Q: The target is ribose-5-phosphate isomerase B, with this sequence: MRVHIAADHAGYELKAIAITHLENNGHEVIDHGALTYDPQDDYPSFCFEAAQATVNDPGSLGIVIGGSGNGEQIAANKVRGARAALAWNLQTARLAREHNNANVVGIGARMHTSEEALEIIDAFLAEPYSNEPRHQRRIEILADLEA

The starting binder is: DAEDALLRDLGFRDTPETRRIVRAYLRAKNGGSFTLAEFEQHKADVRAALPDNEELDEFLERQAELFRESGSADQFIVIMAFVRHYLRRQ

A model of the two together, with the target as the first chain:
């Protein structure tokens, strides 16, 4: 599938590793930066770009990576139509998709080994949305606020 | 040939150093591993293939430090991601 990815300096290494992993698995990956390593960069603009690209690209999913992933998830959620979830294990990654139709996942590079983070990412990308009416109703309440 | 394709994609001239770089990159991408001595040699090959650059030197040392902690060839994938984007900025 097409995947949009962004990270600040705290996620720079994990982003590069994730891109290679996802491409090896047949995904098309679009890197929204940071493209170089700058220890003074600021995550919000990278996250805005990835989240906006995801919203504008039906069938795609987004990944935003930072130290804990909290700030990146918050920033992505400022983009209208983005539903960004923080995932820290396989369960939270799957539930974000299944229950919340999350289209962006936040990952904390400092919270995981690279191997763990890639497993979480793979679980997020593989899990379908359930389309259960109760979940859909709650998503629509969020969408009404953004209108 | 995978090596030839990678040389062209990265914009490298065909030299002994750049050949070692693309072989190492293919090995890393395909799940291979490096000893510390091998990683340091691959880092040196990258340095030798590129013009003097303090930012590159600092970044290469950061990845070597992370390699000593992780033992993972993924740190070379990271180096090559930086090199590719850095060269495009020049």
């Amino acid at each position: 599938m097409r995947v949009h990815i962004a990270a600040d300096h705290a996620g720079y290494e994990l982003k590069a590793i994730a891109i290679t992993h996802l491409e090896n698995n047949g995904h098309e990956v679009i890197d929204h930066g940071a493209l170089t390593y700058d220890p003074q960069d600021d995550y919000p603009s990278f996250c805005f770009e990835a989240a906006q690209a995801t919203v504008n690209d039906p069938g795609s999913l987004g990944i935003v990576i930072g130290g804990s992933g909290n700030g990146e998830q918050i920033a992505a959620n400022k983009v209208r139509g983005a539903r960004a979830a923080l995932a820290w294990n396989l369960q939270t990654a799957r539930l974000a998709r299944e229950h919340n139709n999350a289209n962006v996942v936040g990952i904390g590079a400092r919270m995981h080994t690279s191997e763990e983070a890639l497993e979480i990412i793979d679980a997020f990308l593989a899990e379908p949305y359930s389309n259960e009416p109760r979940h859909q109703r709650r998503i629509e309440i969020l969408a009404d606020l953004e209108a | 040939d995978a090596e030839d394709a990678l040389l062209r994609d990265l914009g490298f001239r065909d030299t002994p150093e750049t050949r070692r770089i693309v072989r190492a990159y293919l090995r890393a991408k395909n799940g291979g591993s490096f000893t510390l001595a091998e990683f340091e040699q691959h880092k040196a090959d990258v340095r030798a293939a590129l013009p003097d650059n303090e930012e590159l030197d600092e970044f290469l040392e950061r990845q070597a430090e992370l390699f000593r902690e992780s033992g993972s060839a993924d740190q070379f994938i990271v180096i090559m991601a930086f090199v590719r984007h850095y060269l495009r900025r020049q």

A: All structures and binding outcomes here are predictions, with no laboratory measurement behind them.

Q: What does p.Gln75Met + p.Arg89Tyr do to the binder?

A: It is predicted to weaken binding greatly relative to the parent, the best design so far. In the binder's helix 5, Gln75 only grazes target Glu13, and Arg89 grazes target Thr36. With these polar side chains made more hydrophobic, no reliable binding arrangement emerges, which such faint contacts do not explain.

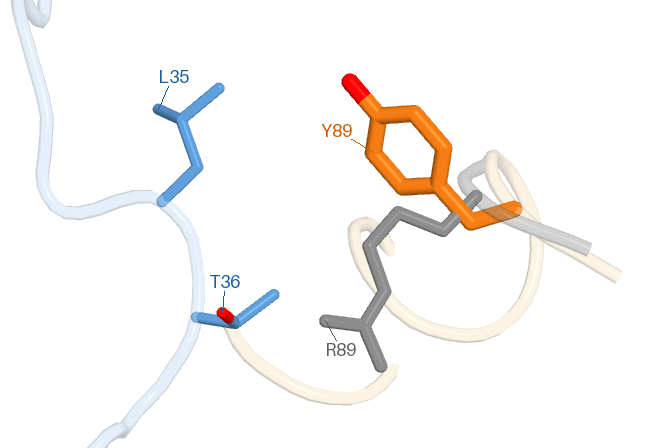
The p.Arg89Tyr change near target Leu35 and Thr36, overlaid on the parent's pose, with the old side chain gray, the new one orange and target residues blue. Here and below, any dashes link polar atoms that lie close in one sampled model; the text counts only contacts that most of the models share.

Q: What about p.Arg62Phe + p.His85Phe?

A: Predicted binding is far weaker. Arg62, in binder helix 4, forms a salt bridge with target Glu13 and both hydrogen-bonds to and lies against target Tyr37. His85, in helix 5, rests on target Leu35. The candidate has no dependable pose, perhaps because phenylalanine cannot supply arginine's polar bonds, though either change could contribute.

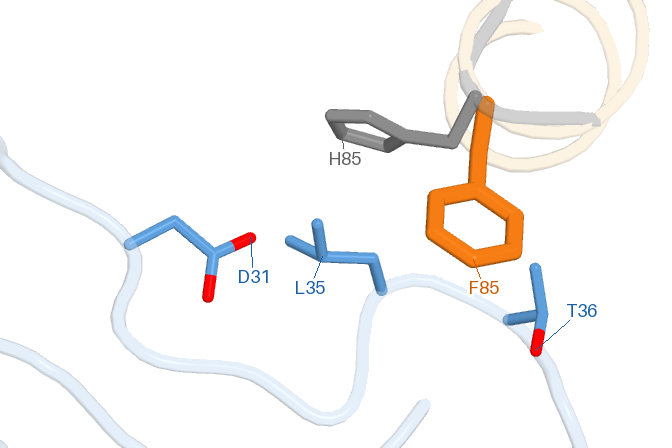
The p.His85Phe change, overlaid on the parent's pose, with target Asp31, Leu35 and Thr36.

Q: How does p.Lys29Trp + p.Gln63Lys fare?

A: This pair is expected to weaken binding sharply. Lys29, in binder helix 2, leans on target Thr20 and makes a backbone hydrogen bond with target Asn24, while Gln63, in helix 4, hydrogen-bonds to target Glu13. Lysine might seem to suit that glutamate, but alongside the bulky tryptophan it yields no convincing complex.

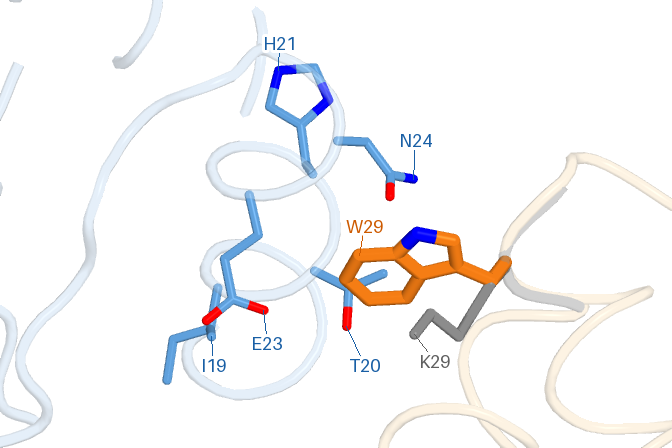
The p.Lys29Trp change, overlaid on the parent's pose, with target Thr20, Glu23 and Asn24.

Q: And p.Leu66Lys by itself?

A: It weakens predicted binding. Leu66, in binder helix 4, sits against target Glu13, whereas lysine finds no lasting partner and the binder adopts a different pose. This suggests that nonpolar packing serves better here than another positive charge.

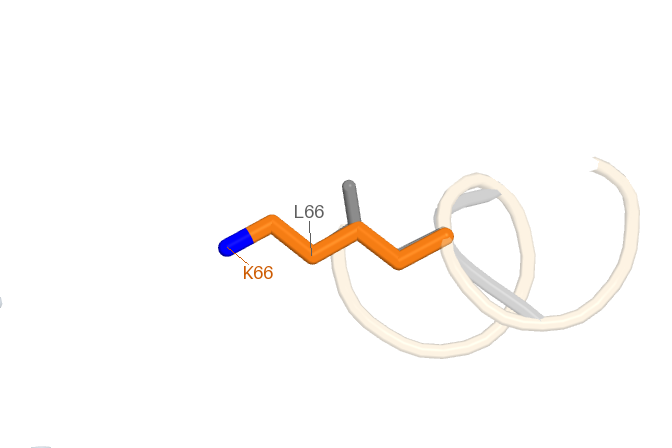
The p.Leu66Lys change, with the old binder overlaid on the new pose and no target residue close enough to draw.

Q: What comes of p.Phe59Leu + p.His85Asn?

A: The pair is predicted to strengthen binding, and this candidate becomes the parent. In binder helix 4, Phe59 touches target Tyr12 and Tyr37, while the smaller leucine keeps only Tyr12. Asn85 just brushes target Asp31 and Leu35, where histidine rested on Leu35.

Elsewhere, binder Glu55 now meets target Thr36, Ala81 meets target Ala16, and Val78 trades target Ile17 for Ala16. Smaller side chains may let the helices settle differently, but neither change can take the credit alone.

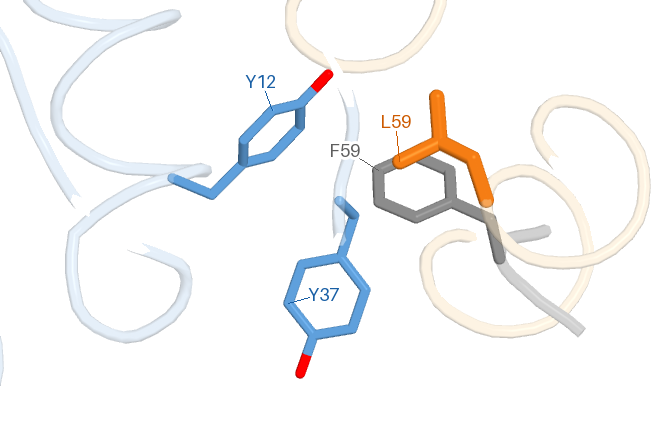
The p.Phe59Leu change with target Tyr12 and Tyr37.

Q: With that parent, what does p.Asn85Met do?

A: A large loss of binding is predicted. Replacing the binder's light touch on target Asp31 and Leu35 with a longer, nonpolar side chain leaves no trustworthy pose. The spot may favor something compact and polar, which would also fit the earlier result involving phenylalanine.

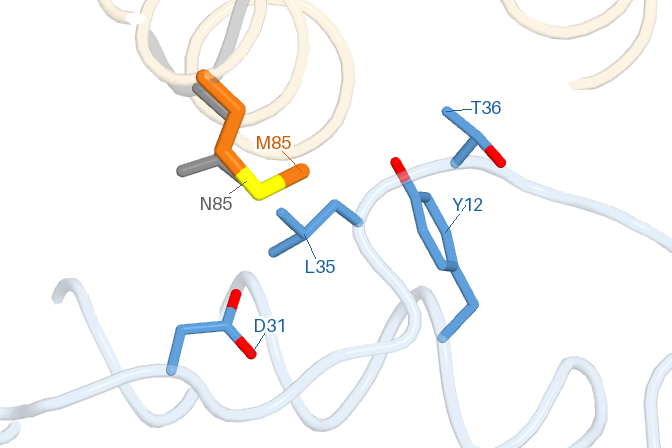
The p.Asn85Met change, overlaid on the parent's pose, with target Asp31, Leu35 and Thr36.

Q: What happens with p.Glu55Asp + p.Arg62His?

A: Binding is predicted to weaken. In binder helix 4, Asp55 preserves the contact with target Thr36. His62 still lies against target Tyr37 but loses the hydrogen bond to it and the salt bridge to target Glu13. Histidine is shorter and mostly uncharged, so it is the likelier cause.

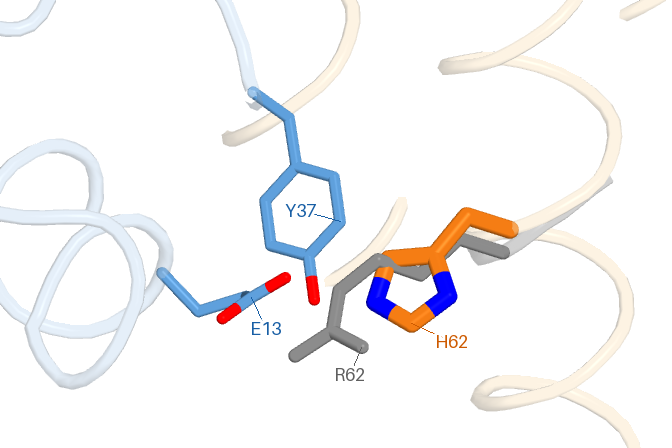
The p.Arg62His change with target Glu13 and Tyr37.

Q: What is the outlook for p.Asp74His + p.Ala81Ile?

A: The prediction is much weaker binding. Along binder helix 5, Asp74 rests on target Ile17 and Ala81 on target Ala16. Both replacements are larger, and no credible complex results. They may crowd the closely facing helices, although their effects cannot be separated.

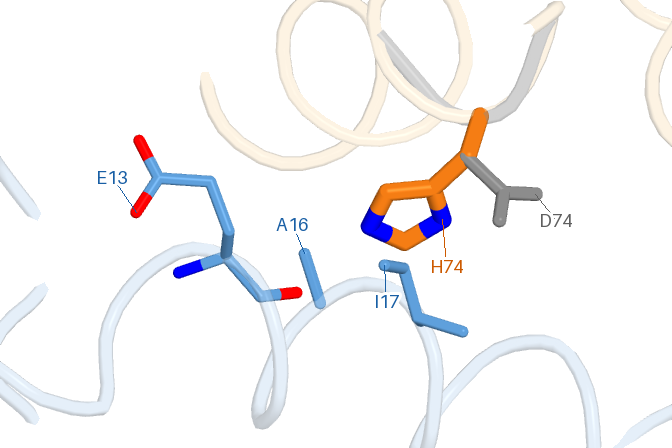
The p.Asp74His change, overlaid on the parent's pose, with target Glu13, Ala16 and Ile17.

Q: Suppose the changes are p.Glu55Asp + p.Arg62Glu?

A: They are expected to weaken binding severely. The binder loses any reliable placement, and with it the modelled contacts to target Glu13, Thr36 and Tyr37. Since Asp55 still allowed a pose alongside His62, the probable culprit is Glu62, which sets a negative charge opposite the target's glutamate.

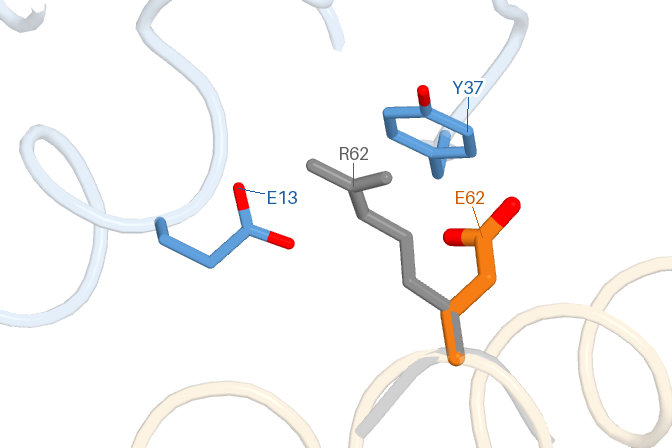
The p.Arg62Glu change, overlaid on the parent's pose, with target Glu13 and Tyr37.

Q: How about p.Glu55Asn + p.Gln63Asn?

A: Computed binding weakens substantially. Binder Asn55 leaves target Thr36 to lie against Tyr37 and hydrogen-bond to its backbone. Asn63, one carbon shorter than glutamine, loses the hydrogen bond to target Glu13, and binder Leu66 also slips off that residue. Binder Arg62, Val78 and Phe82 gain packing, which apparently cannot offset a looser hold on Glu13.

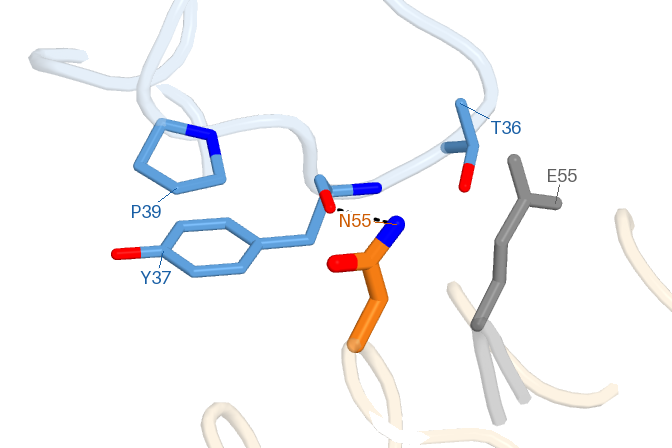
The p.Glu55Asn change with target Thr36, Tyr37 and Pro39.

Q: Where does p.Glu55Gln + p.Ile77Ala lead?

A: To much weaker predicted binding. Binder Gln55 keeps its contact with target Thr36, adds a hydrogen bond to it and reaches Tyr37. In helix 5, however, Ile77 lies against target Thr20, while alanine only skims Ala16 and Thr20. Losing that hydrophobic bulk plausibly outweighs the new bond.

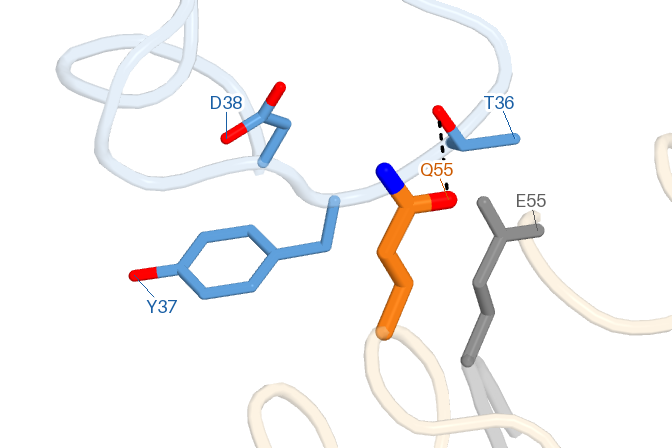
The p.Glu55Gln change with target Thr36, Tyr37 and Asp38.

Q: What does p.Arg62Leu do alone?

A: It is predicted to weaken binding markedly. Leucine hardly reaches target Glu13 and retains none of arginine's interactions with Tyr37. Binder Leu59 and Leu66 also lose their partners, although Val78 regains target Ile17 and Asn85 hydrogen-bonds to the backbone of target Leu35. Arginine's long, charged side chain seems to hold helix 4 in place.

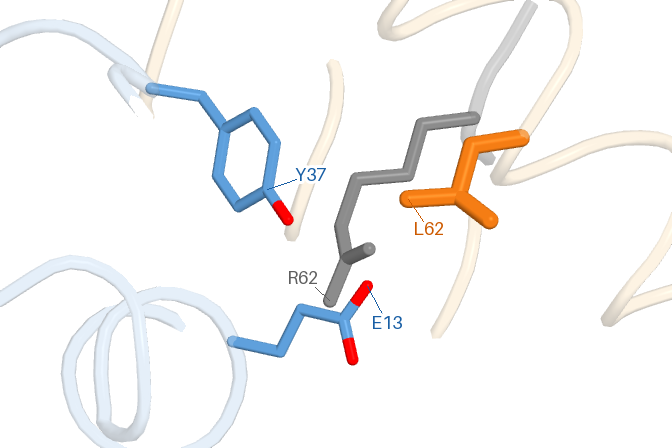
The p.Arg62Leu change with target Glu13 and Tyr37.

Q: And p.Arg62His + p.Val78Asn?

A: Binding is expected to be far weaker, with no well-defined pose. Val78, in binder helix 5, nestles among target Tyr12, Glu13 and Ala16. His62 allowed a pose in an earlier pairing, so putting a polar amide in this snug site probably compounds the loss of arginine.

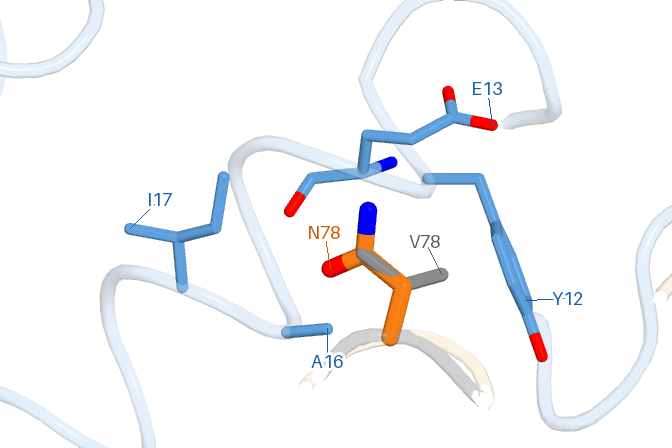
The p.Val78Asn change, overlaid on the parent's pose, with target Tyr12, Glu13, Ala16 and Ile17.

Q: What is the effect of p.Val78Gln + p.Ala81Phe?

A: Together they weaken predicted binding drastically. Binder Val78 and Ala81 sit about a helical turn apart, and both touch target Ala16. With a longer polar chain and an aromatic ring there, the binder finds no convincing fit, possibly for lack of room.

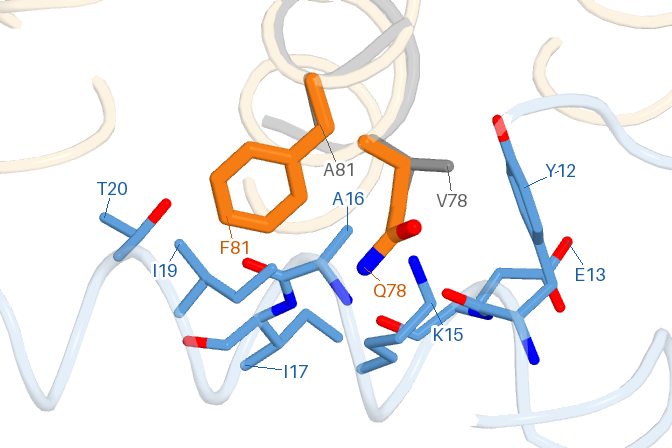
The p.Val78Gln and p.Ala81Phe changes, overlaid on the parent's pose, with target residues including Tyr12, Glu13 and Ala16.

Q: How does p.Glu55Asn + p.Arg89Phe compare?

A: Predicted binding is essentially unchanged, so the parent stays. Binder Asn55 again swaps target Thr36 for Tyr37 and a backbone hydrogen bond, and Phe89 rests on target Leu35 as the parent's arginine does. Binder Glu58 and Phe82 gain contacts with target tyrosines, but Val78 leaves target Ala16 and Arg84 loses its salt bridge to target Glu23.

Gains and losses appear to cancel. Because Asn55 is tolerated here, its earlier partner, p.Gln63Asn, looks the more harmful of that pair.

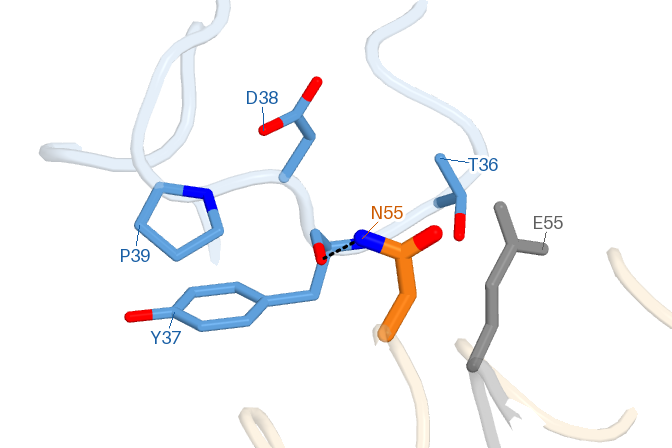
The p.Glu55Asn change with target Thr36, Tyr37, Asp38 and Pro39.

Q: What about p.Arg62Met + p.Gln75Ser?

A: A steep drop in binding is predicted. Binder Met62 still lies against target Tyr37 but makes neither of arginine's polar bonds, and Ser75 loses glutamine's faint touch on target Glu13. As with Leu62, binder Leu59 and Leu66 disengage, suggesting that a long side chain alone cannot replace arginine.

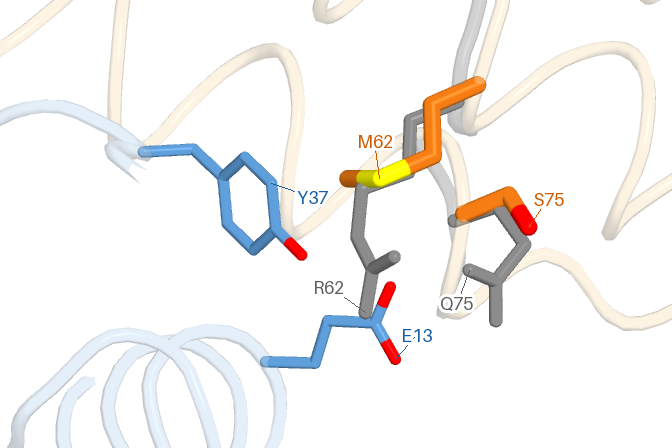
The p.Arg62Met and p.Gln75Ser changes with target Glu13 and Tyr37.

Q: What does p.Phe82Tyr bring?

A: It is predicted to strengthen binding and is carried into the new parent. In binder helix 5, the ring rests on target Thr36 both before and after. The added hydroxyl may suit this partly polar loop, but no new hydrogen bond appears, so the contacts leave the gain unexplained.

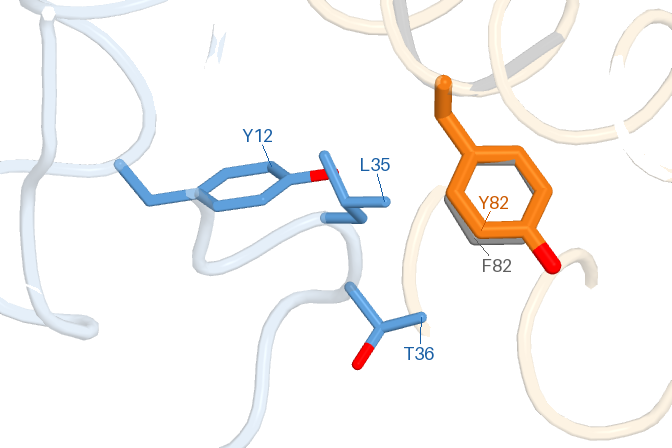
The p.Phe82Tyr change with target Tyr12, Leu35 and Thr36.

Q: From there, how does p.Arg62Glu + p.Leu66Met fare?

A: Modelled binding weakens greatly, and no dependable complex forms. In the parent, both binder positions engage target Glu13, through a salt bridge and packing respectively. Charge repulsion from Glu62 is again a likely cause, so little can be concluded about methionine.

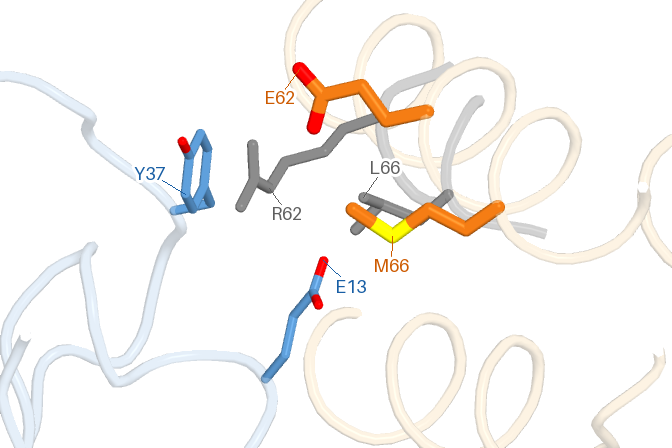
The p.Arg62Glu and p.Leu66Met changes with target Glu13 and Tyr37.

Q: And p.Val78Ala?

A: Binding is expected to weaken sharply. Removing two methyl groups from the binder side chain that meets target Tyr12, Glu13 and Ala16 leaves no reliable pose. Alanine probably underfills the site. Taken with the asparagine and glutamine candidates, this suggests that both size and nonpolar character matter.

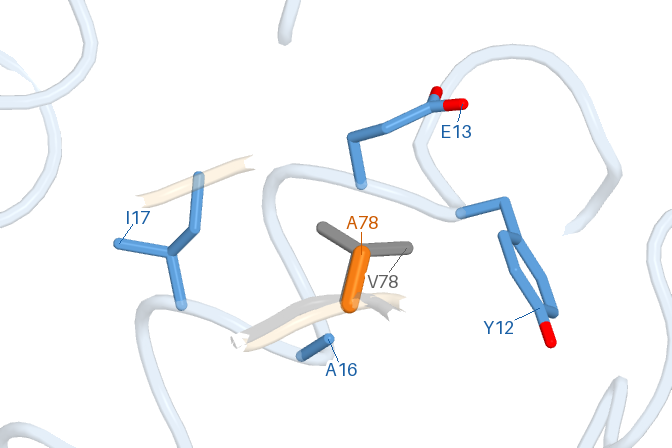
The p.Val78Ala change, overlaid on the parent's pose, with target Tyr12, Glu13, Ala16 and Ile17.

Q: Which design is best overall?

A: The one carrying p.Phe59Leu + p.Phe82Tyr + p.His85Asn. It is predicted to bind far more strongly than the starting design, and its interface is modelled with confidence.

Its sequence is: DAEDALLRDLGFRDTPETRRIVRAYLRAKNGGSFTLAEFEQHKADVRAALPDNEELDELLERQAELFRESGSADQFIVIMAYVRNYLRRQ

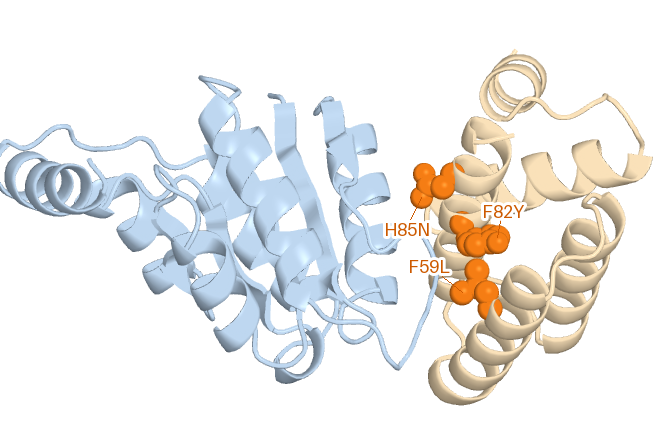
The whole final complex, with the target pale blue, the binder pale orange and side chains that differ from the start shown as orange spheres.

Q: What does this target want from a binder?

A: The predictions favor a close hold on target Glu13 from binder helix 4. Arg62 supplies the salt bridge and also links to target Tyr37, and every candidate replacing it fares worse. Beside it, they favor a hydrogen-bonding glutamine at 63 and a nonpolar leucine at 66.

On binder helix 5, they favor valine at 78 against target Tyr12, Glu13 and Ala16, and tyrosine at 82 against target Thr36. Hydrophobic bulk at 77 and a small residue at 81 also seem preferred, though that evidence comes from paired changes. Leu59 and Asn85 help as a pair, while positions 55 and 89 allow some variation.

The predictions argue against removing or reversing the charge at binder position 62, placing lysine at 66 or methionine at 85, and making 78 smaller or polar. Extra hydrogen bonds near the target's Leu35 to Tyr37 loop do not appear to compensate for losing these central contacts.